A binder for this site had to cover exposed hydrophobic side chains that lay among charged and polar ones, across a helical face and its neighboring loops. Burying the first kind tends to pay, whereas burying the second costs water contacts that must be made good. The target was a PilZ domain-containing protein from Psychromonas, possibly a single domain of it, and the binder was a 71-residue minibinder.

Target sequence: MKDKREFPPIHPIGYCILSREGATDLETWQSNILEITAQGASIQCPDNWPGIQNDNVRMTLILEGEDIELKLSGIIMHQQPGVLGINFLSLNLDSAAHLQRVIELDIAKKIKNNESINA

Starting design: SPEEKLINKEEQKKLAEEVLEQLKKLSPSYVEFFKKNLENVPDEVPEEEFKEFLEATKRLYELYEKKKKLQ

However plausible they seem, all the structures and binding effects here were computed, not measured. The binder's third helix lay along the target's helical face, while its second helix met the target's N-terminal loop. Each trial made replacements in the working design, the best one so far, and was compared with it.

## Trial 1: Y30M+P42E

Here's the takeaway for Y30M+P42E: predicted binding deteriorated. Y30, in the second helix, had rested against target E6 and F7, but methionine kept only F7. In the binder's loop, P42 had grazed target L91, whereas E42 formed a backbone-to-backbone hydrogen bond with it and touched target N92. The pose shifted, and the third helix lost contacts with target A97 and Q100, which may have outweighed the gains. The starting design stayed.

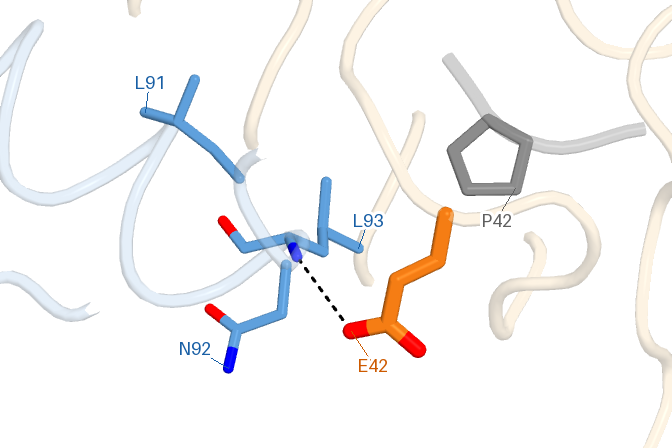
P42E beside target L91, N92 and L93, with the old side chain gray, the new one orange and target residues blue. Throughout, dashed lines are the polar contacts of just the one model drawn; the text follows the consensus of the predictions, so the two can differ.

## Trial 2: S29K+K67Y

S29K+K67Y probably improved binding, according to the prediction. In the second helix, S29 had hydrogen-bonded to target E6, and lysine lay against that residue instead. Late in the third helix, K67 had touched target I107 and I111, and tyrosine extended this to P8 and K110. Binder Y64 also gained a hydrogen bond to the backbone of target A38. A broad ring plausibly suited this largely nonpolar patch, though neither replacement was tested alone. Both entered the working design.

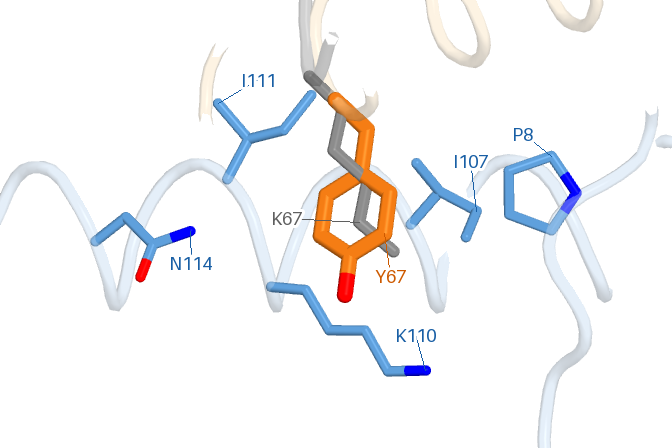
K67Y among target P8, I107, K110 and I111.

## Trial 3: Y30A+F50V

Think of Y30A+F50V as a large downgrade to predicted binding. Y30 had covered target E6 and F7, and F50, in the third helix, had met target L93. Neither smaller side chain kept a steady contact, and binder Y64 lost its hold on target A38. The likely lesson was that hydrophobic character helps only if the side chain can reach its partner.

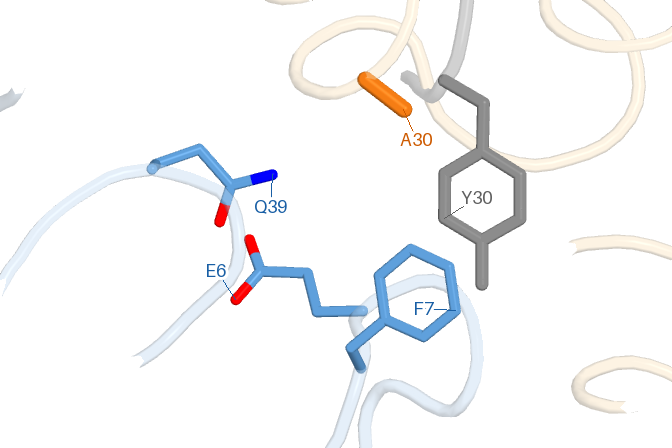
Y30A near target E6, F7 and Q39.

## Trial 4: E49F+L60K

The takeaway for E49F+L60K was that predicted binding deteriorated sharply. Binder E49 had sat near the like charge of target D94, and L60, midway along the third helix, had nestled against target Q100, I103 and E104. The variant could not be placed reliably, so its contacts were unknown. Putting a charge beside target I103 may have cost more than any relief from repulsion.

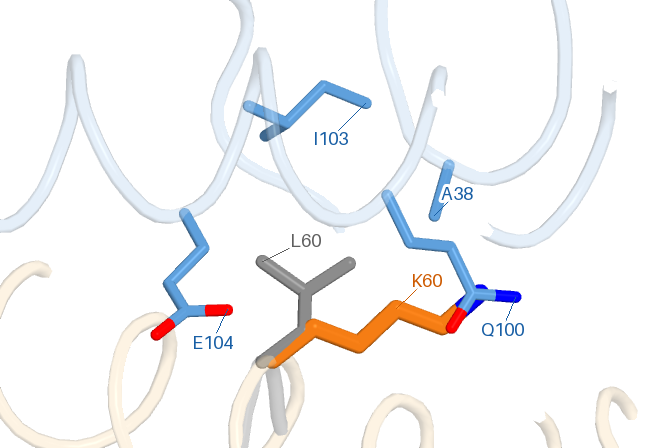
L60K, laid onto the earlier design's pose, with target Q100, I103 and E104.

## Trial 5: P42A+L70F

P42A+L70F probably impaired binding in the model. The loop proline had leaned on target L91, and alanine made no lasting contact. Near the binder's C-terminus, phenylalanine kept L70's contacts with target I111 and N114 and added E115. That extra reach may not have repaid the loss of proline's packing and stiffness.

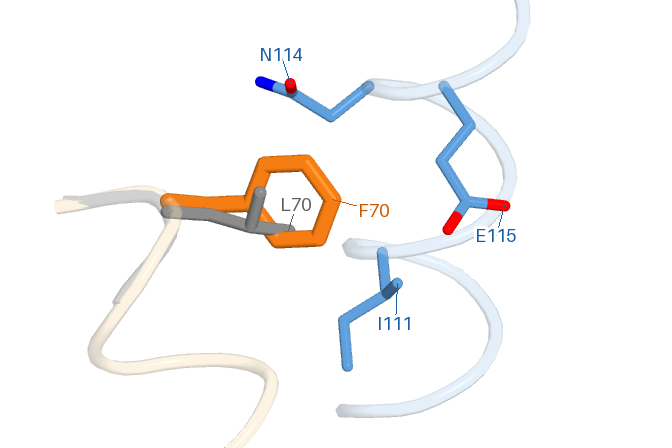
L70F next to target I111, N114 and E115.

## Trial 6: V41Y+A56Q

Think of V41Y+A56Q as a steep downgrade to computed binding. V41, in the loop, had touched target L93, and A56, in the third helix, had lain against target Q100. No dependable arrangement emerged for the variant. Both replacements added bulk and polarity where small nonpolar groups had fitted, so crowding was a possible cause.

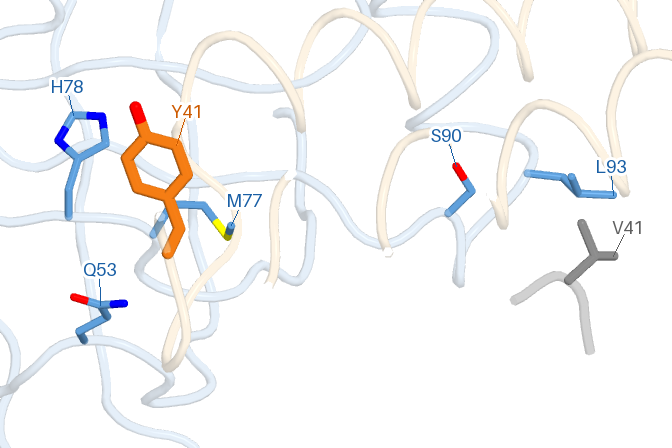
V41Y, superimposed on the earlier design's pose, near target M77, H78, S90 and L93.

## Trial 7: V45A+K66R

For V45A+K66R, the takeaway was weaker predicted binding. Shortening V45 to alanine left the loop only brushing target L93. In the third helix, arginine reproduced lysine's contact with target I111 and its salt bridge to E115. Thinner cover over L93 was a reasonable suspect, although binder Y64 also let go of target A38.

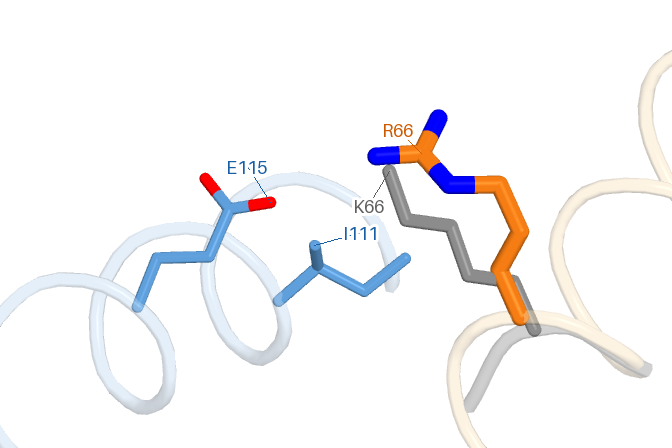
K66R alongside target I111 and E115.

## Trial 8: F33I+E49S

F33I+E49S probably impaired binding severely, by the prediction. The ring of F33, in the second helix, had spanned target F7 and Q39, while E49 had been close to target D94. The model found no convincing complex. Once again, removing the like charge did not rescue a pair, and isoleucine may have been a poor substitute for a flat ring.

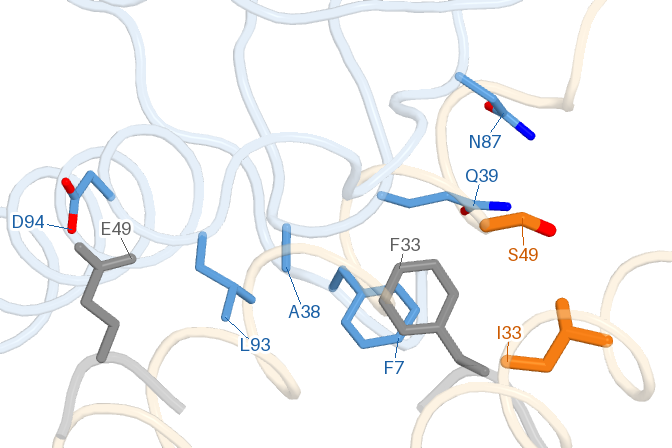
F33I and E49S, laid onto the earlier design's pose, near target F7, Q39, L93 and D94.

## Trial 9: Y30F+L60K

Think of Y30F+L60K as a major downgrade to predicted binding. The variant's position on the target was uncertain. Phenylalanine preserved the ring that had met target E6 and F7, dropping only a hydroxyl, while lysine again brought charge to the position facing target I103. Two poor results with L60K cast suspicion on it without isolating it.

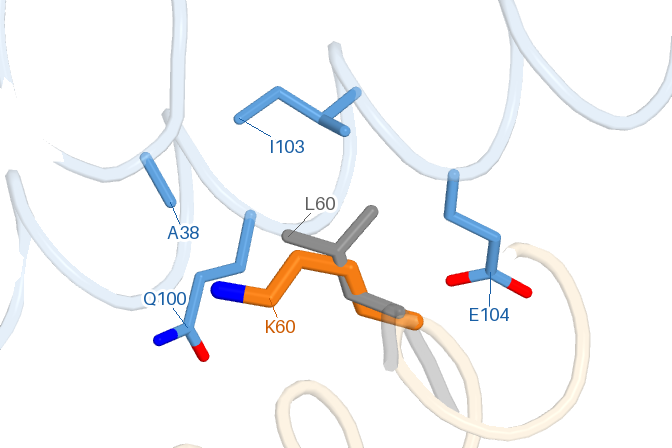
L60K facing target A38, Q100, I103 and E104.

## Trial 10: T57I+L60A

Here's the takeaway for T57I+L60A: computed binding fell steeply. T57, in the third helix, had hydrogen-bonded to target Q100, which an isoleucine side chain cannot do. Alanine removed most of the side chain that had met target Q100, I103 and E104. With no trustworthy structure to inspect, either loss could have been responsible.

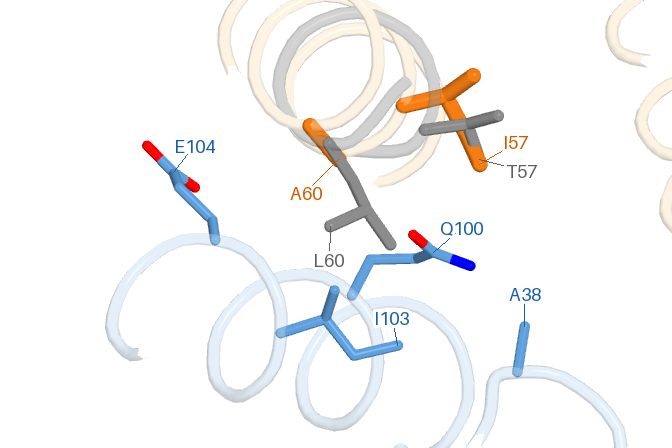
T57I and L60A opposite target Q100, I103 and E104.

## Trial 11: K29A+K66R

K29A+K66R probably did great harm to binding in the model, which gave no reliable placement. K29 had rested on target E6, and K66 had met target I111 and E115. Since arginine had preserved those contacts in trial 7, losing the long, positive side chain near E6 was the more tempting explanation. Still, both variants carrying K66R had fared poorly.

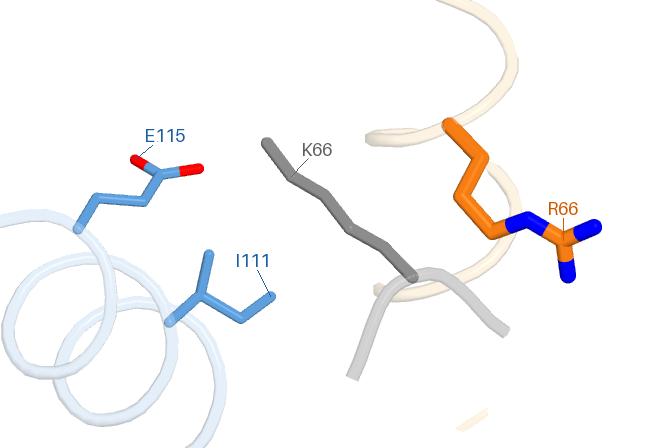
K66R, overlaid on the earlier design's pose, beside target I111 and E115.

## Trial 12: F33H+F50Y

Think of F33H+F50Y as a heavy downgrade to expected binding. F33 had contacted target F7 and Q39, and F50 had contacted target L93. The variant's binding mode remained unresolved. Both replacements kept a ring but added polar atoms, which are costly to bury without partners, so aromatic shape alone seemed insufficient at one or both positions.

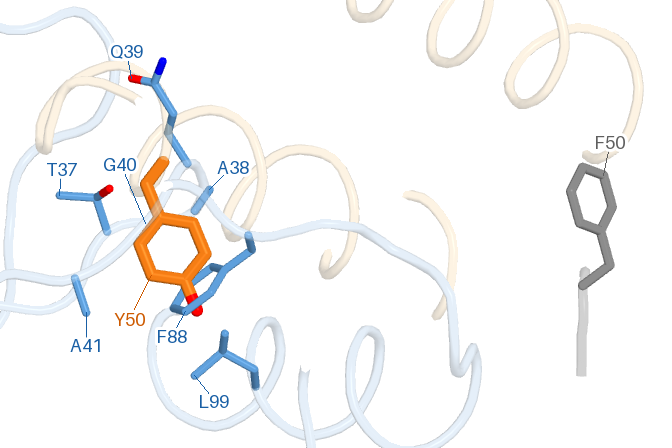
F50Y, laid onto the earlier design's pose, near target A38, Q39, F88 and L99.

## Trial 13: F33I+F53N

The takeaway for F33I+F53N was much weaker predicted binding. I33 still touched target F7, exchanging Q39 for E6. In the third helix, F53 had covered target L93, A96 and Q100, whereas asparagine reached only L93. Binder V41 and F50 also lost L93, suggesting that the large ring had helped organize a hydrophobic cluster, though F33I may have contributed.

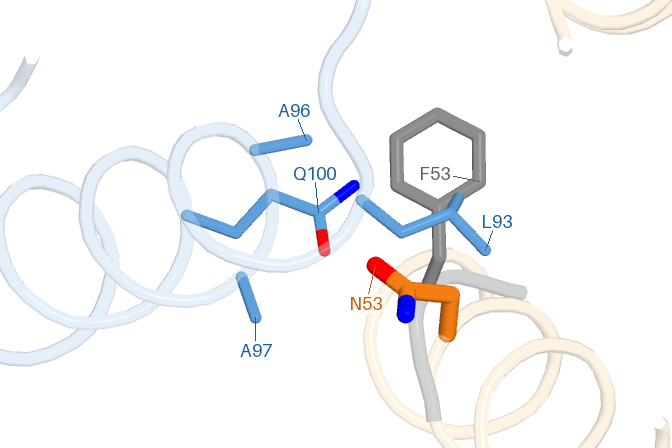
F53N by target L93, A96, A97 and Q100.

## Trial 14: L60V+L63I

L60V+L63I probably strengthened binding, as modelled. Valine gave up target E104 but kept Q100 and I103. One helical turn along, L63 had touched only target E104, while isoleucine also reached I107, A108 and I111. Binder K66 lost its salt bridge to target E115, a loss the design evidently tolerated. The two branched, nonpolar side chains may have let the helices fit together better, but the credit could not be divided. Both joined the working design.

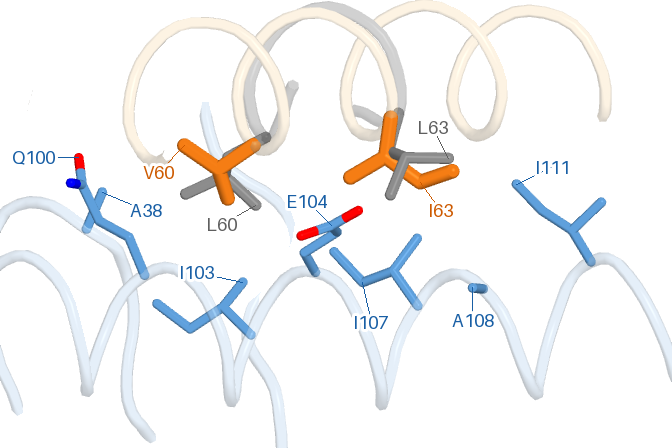
L60V and L63I along target Q100, I103, E104, I107, A108 and I111.

## Trial 15: S27K+Y64E

Think of S27K+Y64E as a drastic downgrade to predicted binding. S27, in a loop, had only skimmed target E6. Y64, in the third helix, had fitted among target F7, P8, A38, I103 and I107 and hydrogen-bonded to the A38 backbone. No credible complex resulted. Swapping that ring for a carboxylate in a nonpolar pocket was the likelier cause.

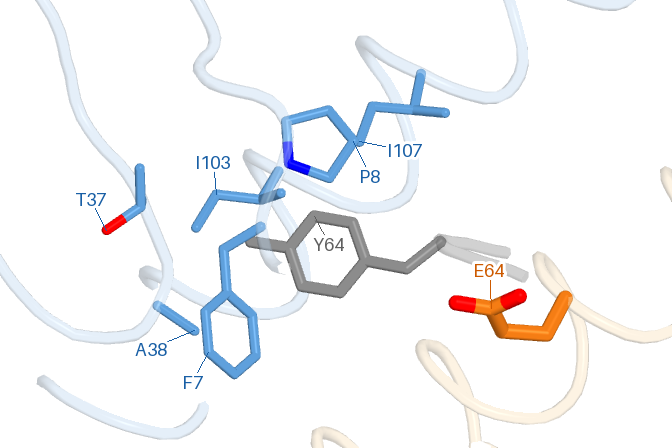
Y64E, superimposed on the earlier design's pose, among target F7, P8, A38, I103 and I107.

## Trial 16: F53L+L70Y

Here's the takeaway for F53L+L70Y: modelled binding deteriorated greatly. F53 had lain over target L93 and A96, and L70 against target I111. The new contacts could not be established. Leucine, like asparagine earlier, may have been too small at position 53, though rings at position 70 had now also appeared in two weaker designs.

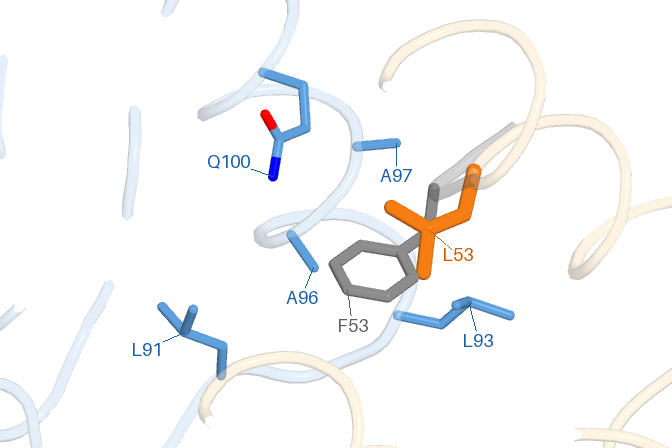
F53L near target L91, L93, A96 and A97.

## Trial 17: T57D+Y61S

T57D+Y61S probably weakened binding greatly in the prediction, which yielded no settled pose. T57 had hydrogen-bonded to target Q100, and Y61, a turn further on, had rested on target F7. Aspartate can accept hydrogen bonds but brings a charge that is hard to bury, and serine was presumably too short to cover F7.

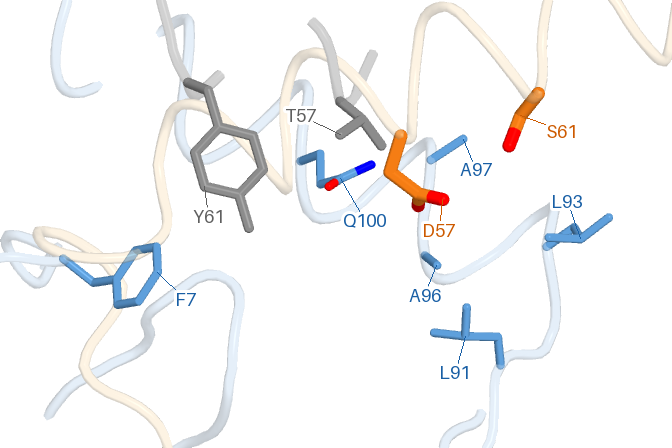
T57D and Y61S, laid onto the earlier design's pose, near target F7, A96, A97 and Q100.

## Trial 18: N40V+K69D

Think of N40V+K69D as a large downgrade to computed binding. N40, ending the second helix, had made only glancing contact with target L89, S90 and L91, and K69, near the C-terminus, had no steady partner. The variant could not be positioned with confidence, and these sparse contacts did not explain why.

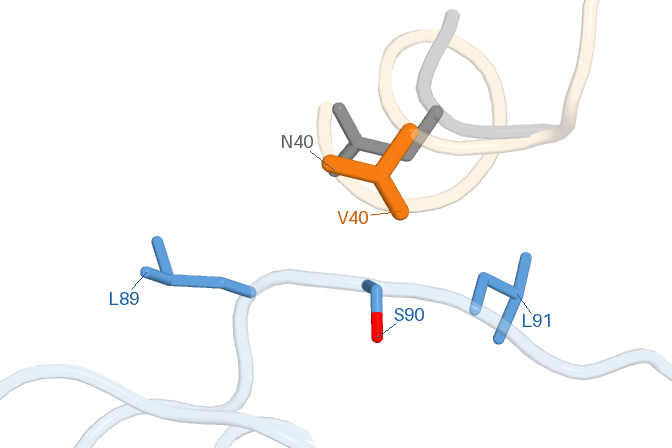
N40V beside target L89, S90 and L91.

## What the target wanted

The best design came from trial 14 and carried S29K+L60V+L63I+K67Y. It was predicted to bind far better than the starting design, with a confidently modelled interface.

Final design: SPEEKLINKEEQKKLAEEVLEQLKKLSPKYVEFFKKNLENVPDEVPEEEFKEFLEATKRVYEIYEKYKKLQ

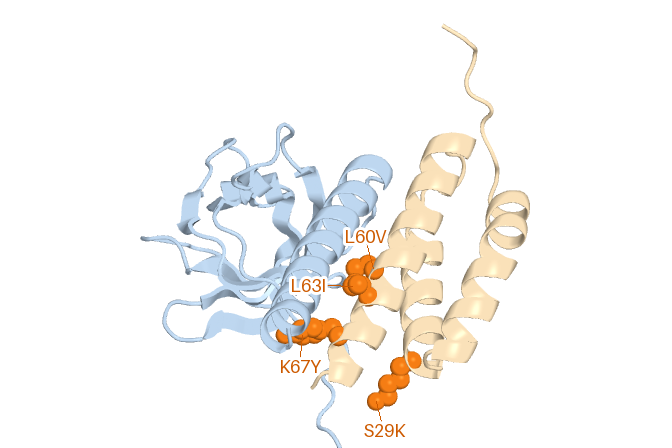
The whole final complex, with the target pale blue, the binder pale orange and the side chains that differ from the start as orange spheres.

Because replacements came in pairs, each position's preference remained an inference. The predictions favored hydrophobic cover of target L93 by binder V41, V45, F50 and F53, and rings at binder Y30, F33, Y61 and Y64 around target F7. Along the target helix, they favored the hydroxyl of T57 at target Q100, branched nonpolar V60 and I63 against target I103, I107 and I111, and the broad ring of Y67 reaching from target P8 to I111. Binder K29 and R59 offered positive side chains near target E6 and E104.

The predictions disfavored shrinking the aromatic side chains, making the phenylalanines more polar, adding bulk at binder positions 41 and 56 together, and placing charge at positions 57, 60 or 64. Above all, they favored close-fitting nonpolar contact, with the hydrogen bonds from binder T57 and Y64 preserved.